# Nanobody mutations at the surface of 4a-hydroxytetrahydrobiopterin dehydratase

Target, 4a-hydroxytetrahydrobiopterin dehydratase from Gammaproteobacteria: MAISDLSFQSDPITVRIKPPQLDSFLPELSEWQIEGLSIASLVRDFRCDNFLGAMALAEKVSALAEKYNHHPELTITWGNLRVSWWTHTASGITSNDVYMAHQCDLMVQDN

Starting binder, a nanobody (VHH) of 124 residues: QVQLQESGGGLVQAGGSLRLSCTTSGFTFEYYIMSWFRQAPGEEREFVGEISPAGSYTRYADSVKGRFTISRDNAKNTFYLQMNSLKTEDTAVYYCARANRLKGSRNPRDHDPWGQGTQVTVSS

The site comprised a target helix carrying P19, P20, L22, D23 and L26, the loop from L29 to W32, and the strand residues Q33 and I34, with I17, A40, L42 and I93 nearby. The binder's CDR2 lay against the helix, while CDR1 and CDR3 reached the hydrophobic side chains beside it. Residues were numbered sequentially along each chain, without an antibody numbering scheme.

All structures and outcomes here were computed predictions, and none was tested experimentally. Each mutant was made from the best design so far, called the parent sequence, and compared with it.

## The CDR3 loop

The first mutant carried R109→K in the binder's CDR3, where arginine had no lasting contact with the target. It scored about level with the parent sequence and was not kept. Lysine made no lasting contact either, so exchanging one positive side chain for another probably mattered little here.

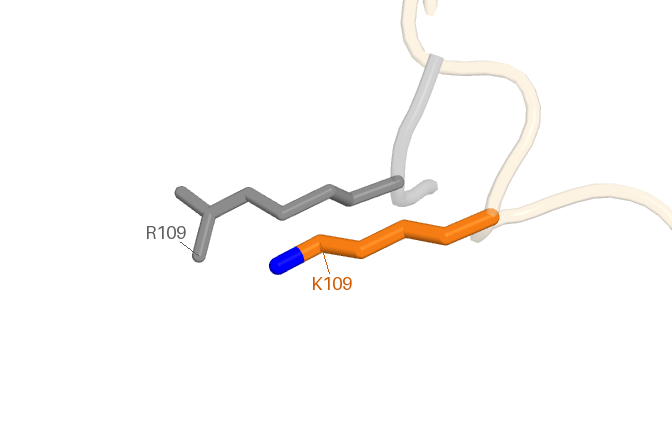
Binder mutation R109→K, with the old side chain gray and the new one orange; target residues, blue in the close-ups, are too distant to appear here. In every panel, a dashed line is a polar contact in that particular model; only those that persist from model to model count as bonds in the text.

L102→I changed a CDR3 leucine that rested against target L26, L29, W32, I34 and L42 and shared a backbone-to-backbone hydrogen bond with W32. Predicted binding was essentially unchanged, and leucine stayed. Isoleucine retained all of these except L42, while binder Y31 lost contact with target I34. An equally large hydrophobic side chain apparently served well enough in this parent sequence.

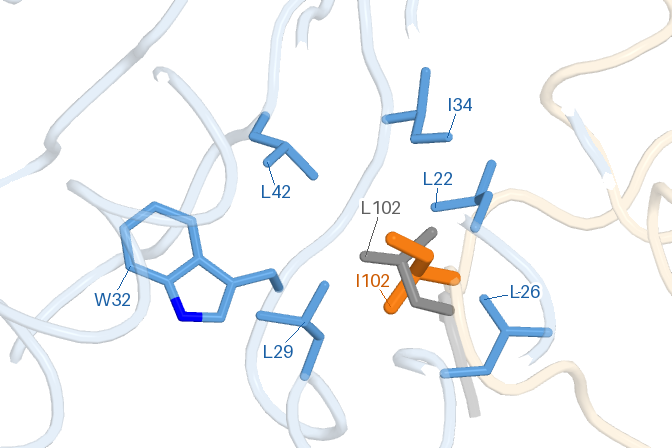
Binder L102→I among target L22, L26, L29, W32, I34 and L42.

## The target helix and the adjoining hydrophobic patch

In CDR2, P53→V replaced a proline lying against target L22, D23 and L26. The mutant was predicted to bind far more weakly and was dropped. It could not be placed reliably on the target, so no new contacts could be read. Valine is also small and nonpolar, which suggested that proline's ring shape or its restraint on the backbone mattered.

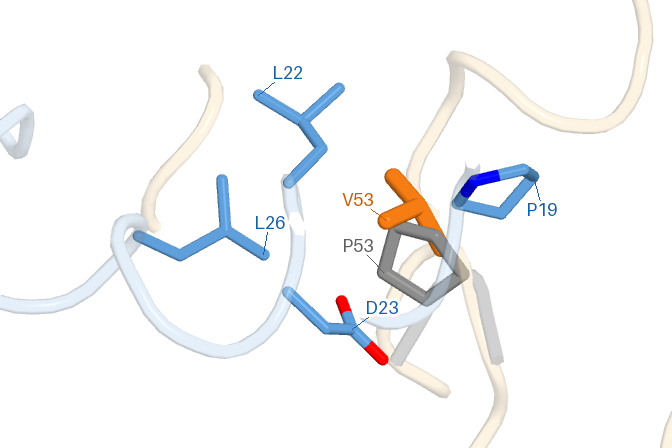
Binder P53→V beside target P19, L22, D23 and L26.

L102→R put arginine where the binder's leucine met target L26, L29, W32, I34 and L42. This was predicted to impair binding severely, and the parent sequence stood. No dependable bound arrangement emerged. A likely cause was the cost of stripping water from a charged group to seat it among hydrophobic side chains.

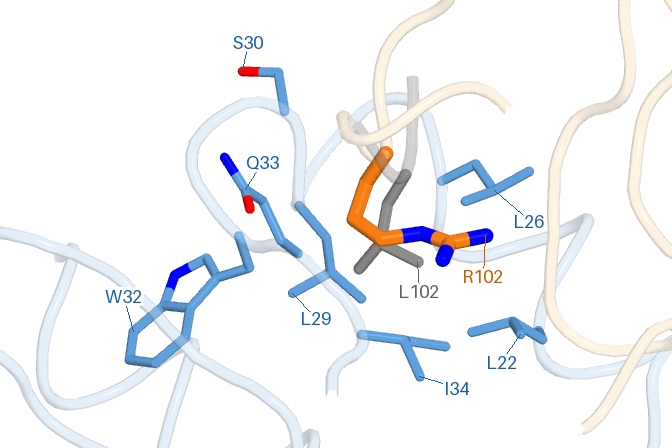
Binder L102→R with target residues including L26, L29, W32 and I34.

A54→L altered a CDR2 alanine that touched target P19, P20 and D23 and hydrogen-bonded to D23 through its backbone. The mutant scored far below the parent sequence and was set aside. Its position on the target was uncertain. Alanine's methyl group sat close to the helix, plausibly leaving too little room for leucine.

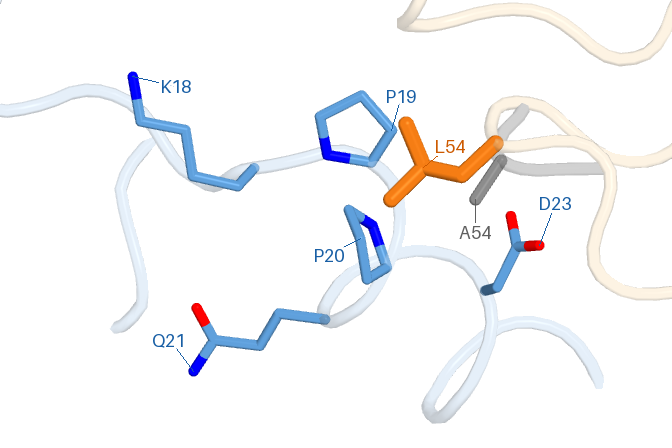
Binder A54→L, overlaid on the earlier design's pose, with target K18, P19, P20, Q21 and D23.

With P53→G, glycine took the place of the binder proline that contacted target L22, D23 and L26. The mutation was predicted to weaken binding greatly, so proline remained. The complex had no trustworthy geometry. Glycine offers no side chain and frees the backbone, so it may have cost both the fit to the helix and the shape of the loop.

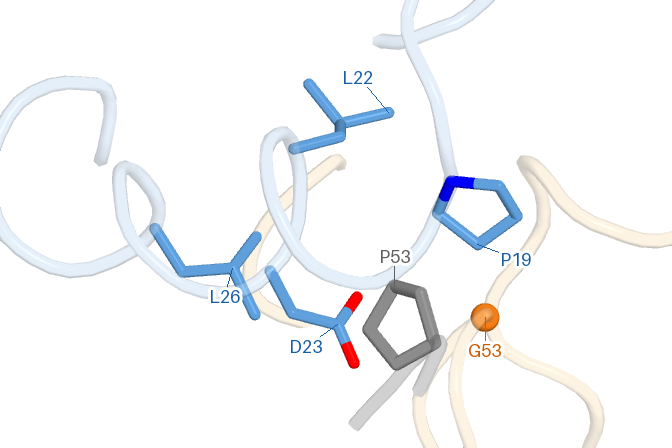
Binder P53→G next to target P19, L22, D23 and L26.

Further along CDR2, T58→I changed a threonine with no persistent target contact. The mutant was predicted to bind more tightly and became the parent sequence. Isoleucine also stayed clear of the target, but binder Y57 gained contact with target D23, and binder P53 lost contact with target L26. The benefit was probably indirect, perhaps through a shift in how the loop sat on the helix.

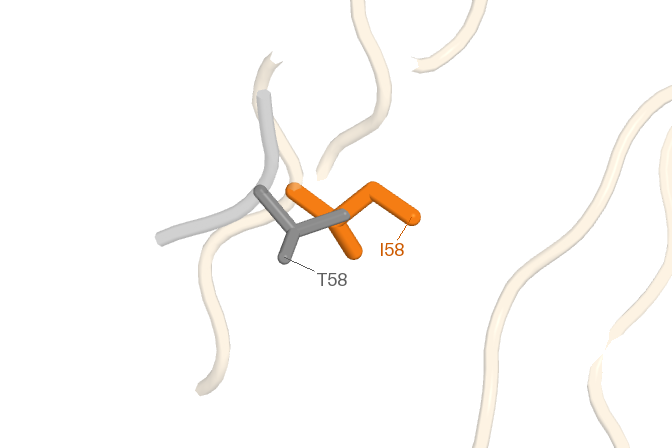
Binder T58→I, with no target residue near enough to be drawn.

A54→T exchanged the binder alanine that lay against target P19, P20 and D23. It was predicted to diminish binding sharply and was not carried forward. No reliable placement was found. Threonine and leucine differ in polarity but are both larger than alanine, so crowding was the simplest explanation for the two results.

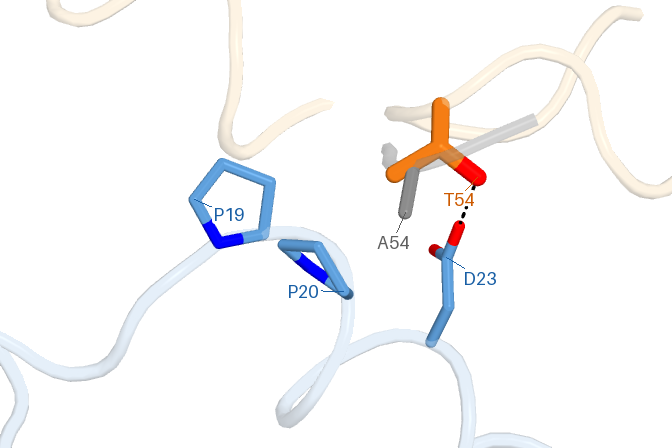
Binder A54→T facing target P19, P20 and D23.

## Around target W32 and D23

In CDR3, R101→G replaced an arginine that only grazed target W32 and Q33. The mutant scored on a par with the parent sequence, which was retained. Glycine brushed the same residues, suggesting that the arginine side chain contributed little in this arrangement.

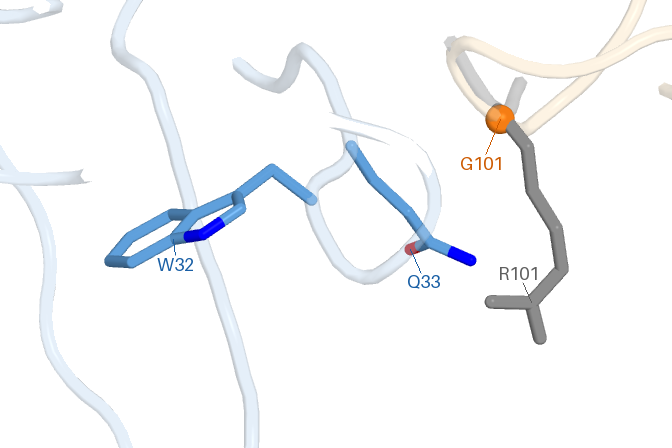
Binder R101→G near target W32 and Q33.

S52→H changed the CDR2 serine that hydrogen-bonded to target D23. Binding was predicted to be much weaker, and serine was kept. The mutant had no well-defined position on the target. Histidine can donate a hydrogen bond too, but its ring probably could not fit where the short hydroxyl side chain met the aspartate.

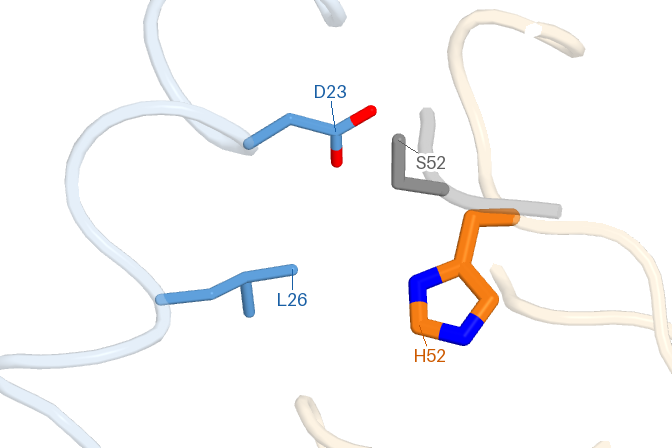
Binder S52→H beside target D23 and L26.

L102→K substituted lysine for the binder leucine, which now touched target L26, L29, W32 and I34 and still had its backbone bond to W32. The mutant scored far below the parent sequence and was discarded. As with arginine, no credible complex emerged, reinforcing the inference that this hydrophobic patch disfavored a positive charge.

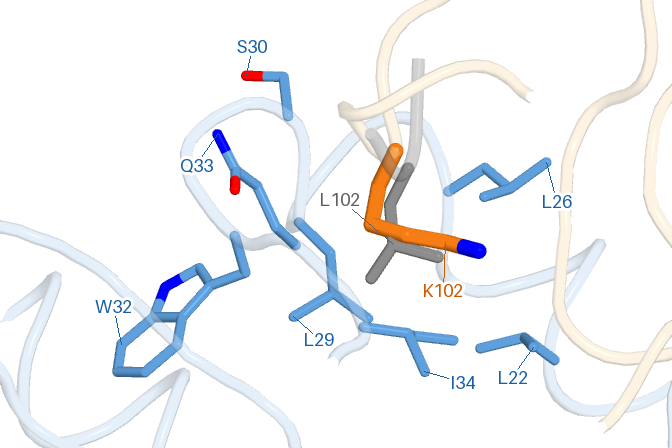
Binder L102→K with target residues including L26, L29, W32 and I34.

R101→N placed asparagine where the binder's arginine skimmed target W32 and Q33. Predicted binding hardly moved, and arginine stayed. Asparagine made the same marginal contacts. Like glycine, it suggested that this parent sequence asked little of the side chain at position 101.

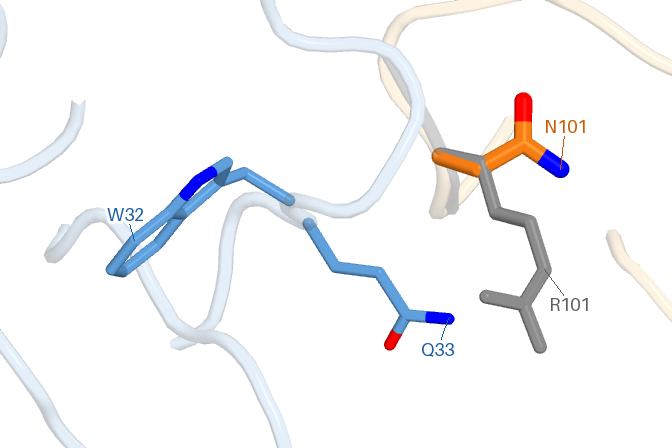
Binder R101→N alongside target W32 and Q33.

## The target loop and strand from S30 to I34

In CDR1, Y32→F removed the hydroxyl from a binder tyrosine that leaned on target I34. The mutation was predicted to improve binding and entered the parent sequence. Phenylalanine kept the I34 contact, and binder R101 formed a salt bridge with target E31. The less polar ring may have suited isoleucine better, and the new charge pair may have helped, although the contacts did not show why it formed.

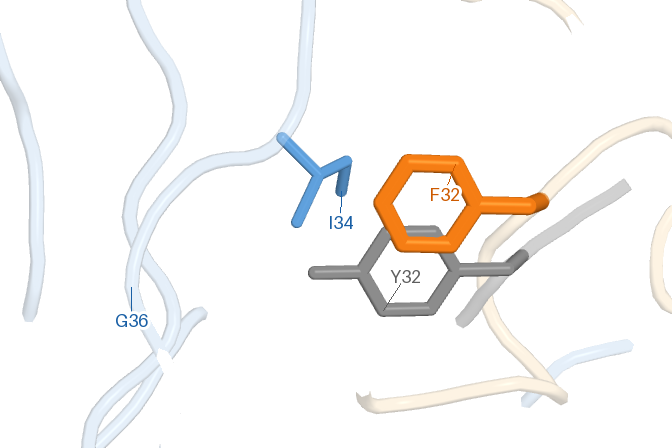
Binder Y32→F with target I34 and G36.

L102→V changed the binder leucine that contacted target L26, L29, W32 and I34. This mutant was predicted to bind more weakly and was not adopted. Valine kept those contacts and the backbone bond to W32, and also touched target Q33. Binder V2 reached target L37, while binder Y31 met target R16 and moved its hydrogen bond from the backbone of target I17 to that of I93. The salt bridge from binder R101 to target E31 disappeared. The shorter side chain may have made the binder settle differently, at a cost the added contacts did not repay.

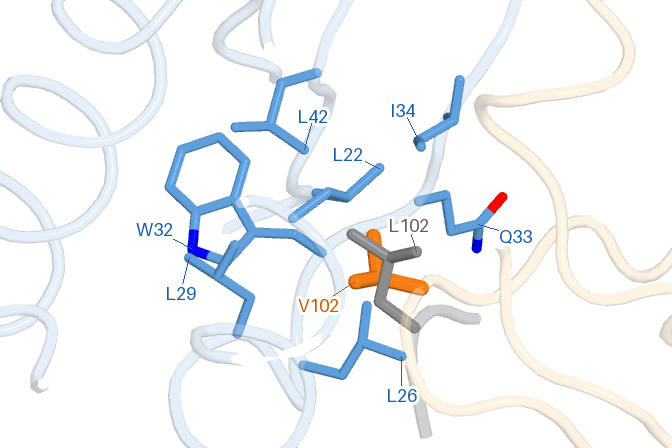
Binder L102→V among target residues including L26, L29, W32, Q33 and I34.

R101→L replaced the binder arginine now paired with target E31. It was predicted to impair binding greatly, so arginine was retained. Leucine lay against target Q33 instead, and binder Y31 again met target R16 and switched its hydrogen bond from target I17 to I93. Losing the charge pair was a likely cause. Glycine and asparagine had been tolerated in an earlier parent sequence, which had no such salt bridge to lose.

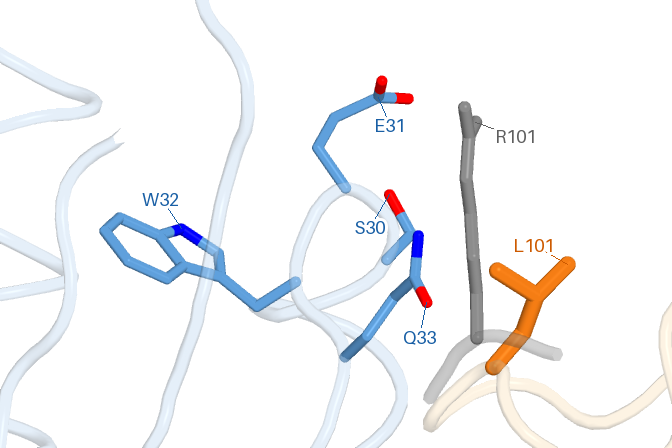
Binder R101→L beside target S30, E31, W32 and Q33.

K103→R exchanged a CDR3 lysine that rested on target S30. The mutant scored above the parent sequence and replaced it. Arginine kept the S30 contact and added a salt bridge to target E31, while binder R101 gained contact with target Q33. The charge was unchanged, so the gain probably came from arginine's longer reach and broad guanidinium group, which pairs well with a carboxylate.

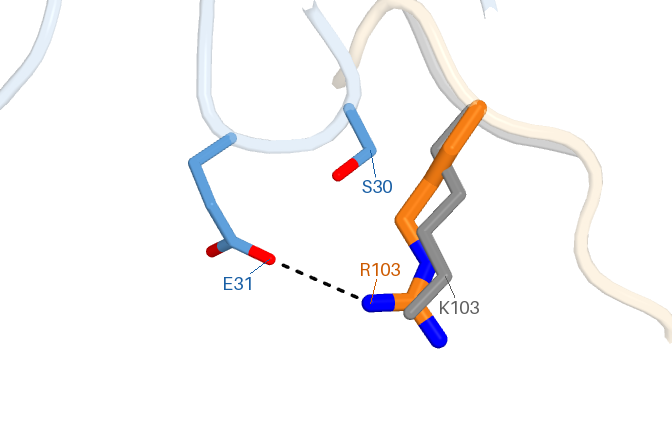
Binder K103→R next to target S30 and E31.

## Around target L22 and L26

P53→Y put tyrosine in place of the CDR2 proline, which now touched target P19, L22 and D23. The mutation was predicted to diminish binding substantially and was rejected. Tyrosine kept those contacts, reached target L26 and I34, and made a backbone hydrogen bond to target D23. Elsewhere, binder Y31 traded target I93 for R16, and binder A54 and R101 lost close packing with target D23 and E31, respectively. The large ring seemed to gain contacts at the expense of other residues. Together with valine and glycine, it pointed to a need for proline's compact, rigid shape.

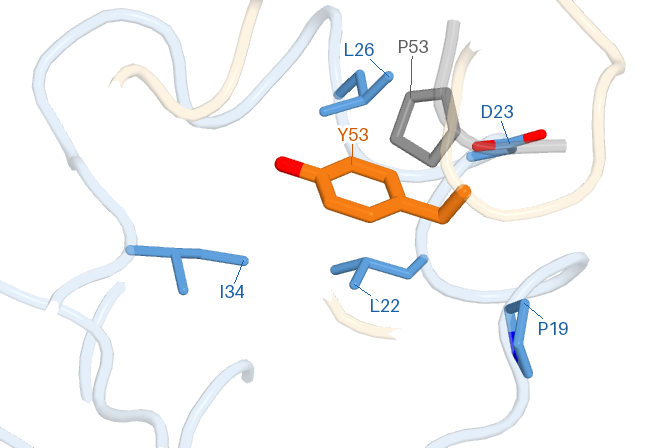
Binder P53→Y with target P19, L22, D23, L26 and I34.

L102→I was made again in the current parent sequence, where the binder leucine touched target L22, L26, L29, W32 and I34. This time the mutant was predicted to bind far more weakly, and leucine stayed. Isoleucine missed L22 and L26 but kept the other contacts and the backbone bond to W32. Binder Y31 lost target L22 and I34, gained R16, and shifted its hydrogen bond from I17 to I93. Binder N100 gained a backbone bond to target I34. The contrast with the earlier neutral result suggested that the interface had come to depend on leucine's shape, since isoleucine, like valine, branches closer to the backbone.

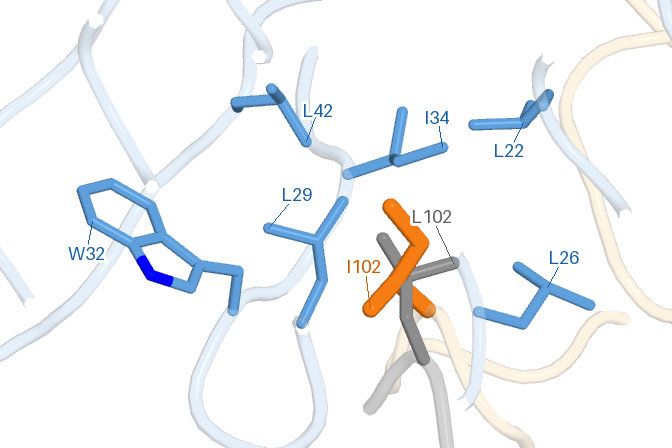
Binder L102→I amid target L22, L26, L29, W32, I34 and L42.

## The whole interface

The best design combined T58→I, Y32→F and K103→R, and it was predicted to bind far more tightly than the starting nanobody.

Final sequence: QVQLQESGGGLVQAGGSLRLSCTTSGFTFEYFIMSWFRQAPGEEREFVGEISPAGSYIRYADSVKGRFTISRDNAKNTFYLQMNSLKTEDTAVYYCARANRLRGSRNPRDHDPWGQGTQVTVSS

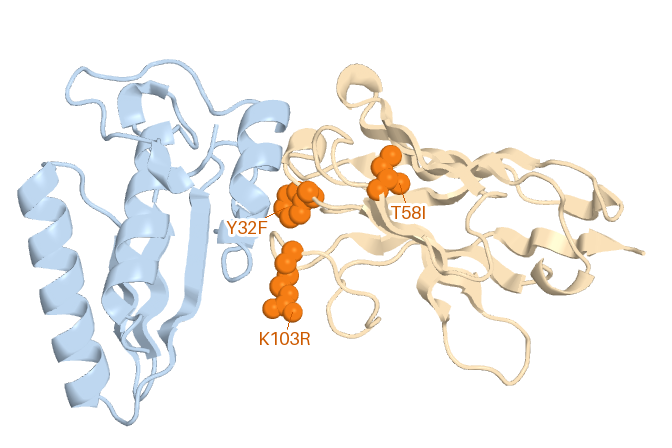
The final complex, with the target pale blue, the binder pale orange, and the side chains changed by Y32→F, T58→I and K103→R as orange spheres.

At the target helix, the predictions favored a compact CDR2, with serine at 52, proline at 53 and alanine at 54. Binder S52, A54, G55 and S56 surrounded target D23 with side-chain and backbone hydrogen bonds, and binder Y57 lay against target D23 and L26. Isoleucine was preferred to threonine at binder position 58, apparently for an indirect effect.

On the hydrophobic patch, they favored leucine at binder position 102, spanning target L22, L26, L29, W32 and I34, and phenylalanine at 32 against target I34. Binder Y31 also covered this surface and bonded to the backbone of target I17, although it was never mutated. Beside target E31, arginines were favored at binder positions 101 and 103, with R103 holding the salt bridge in the final design.

The predictions argued against larger side chains at binder positions 52 and 54, against replacing P53, and against a positive charge at 102. Once the surrounding contacts had changed, they also disfavored valine or isoleucine at 102 and leucine at 101, so tolerance in one parent sequence was no guarantee of tolerance in a later one.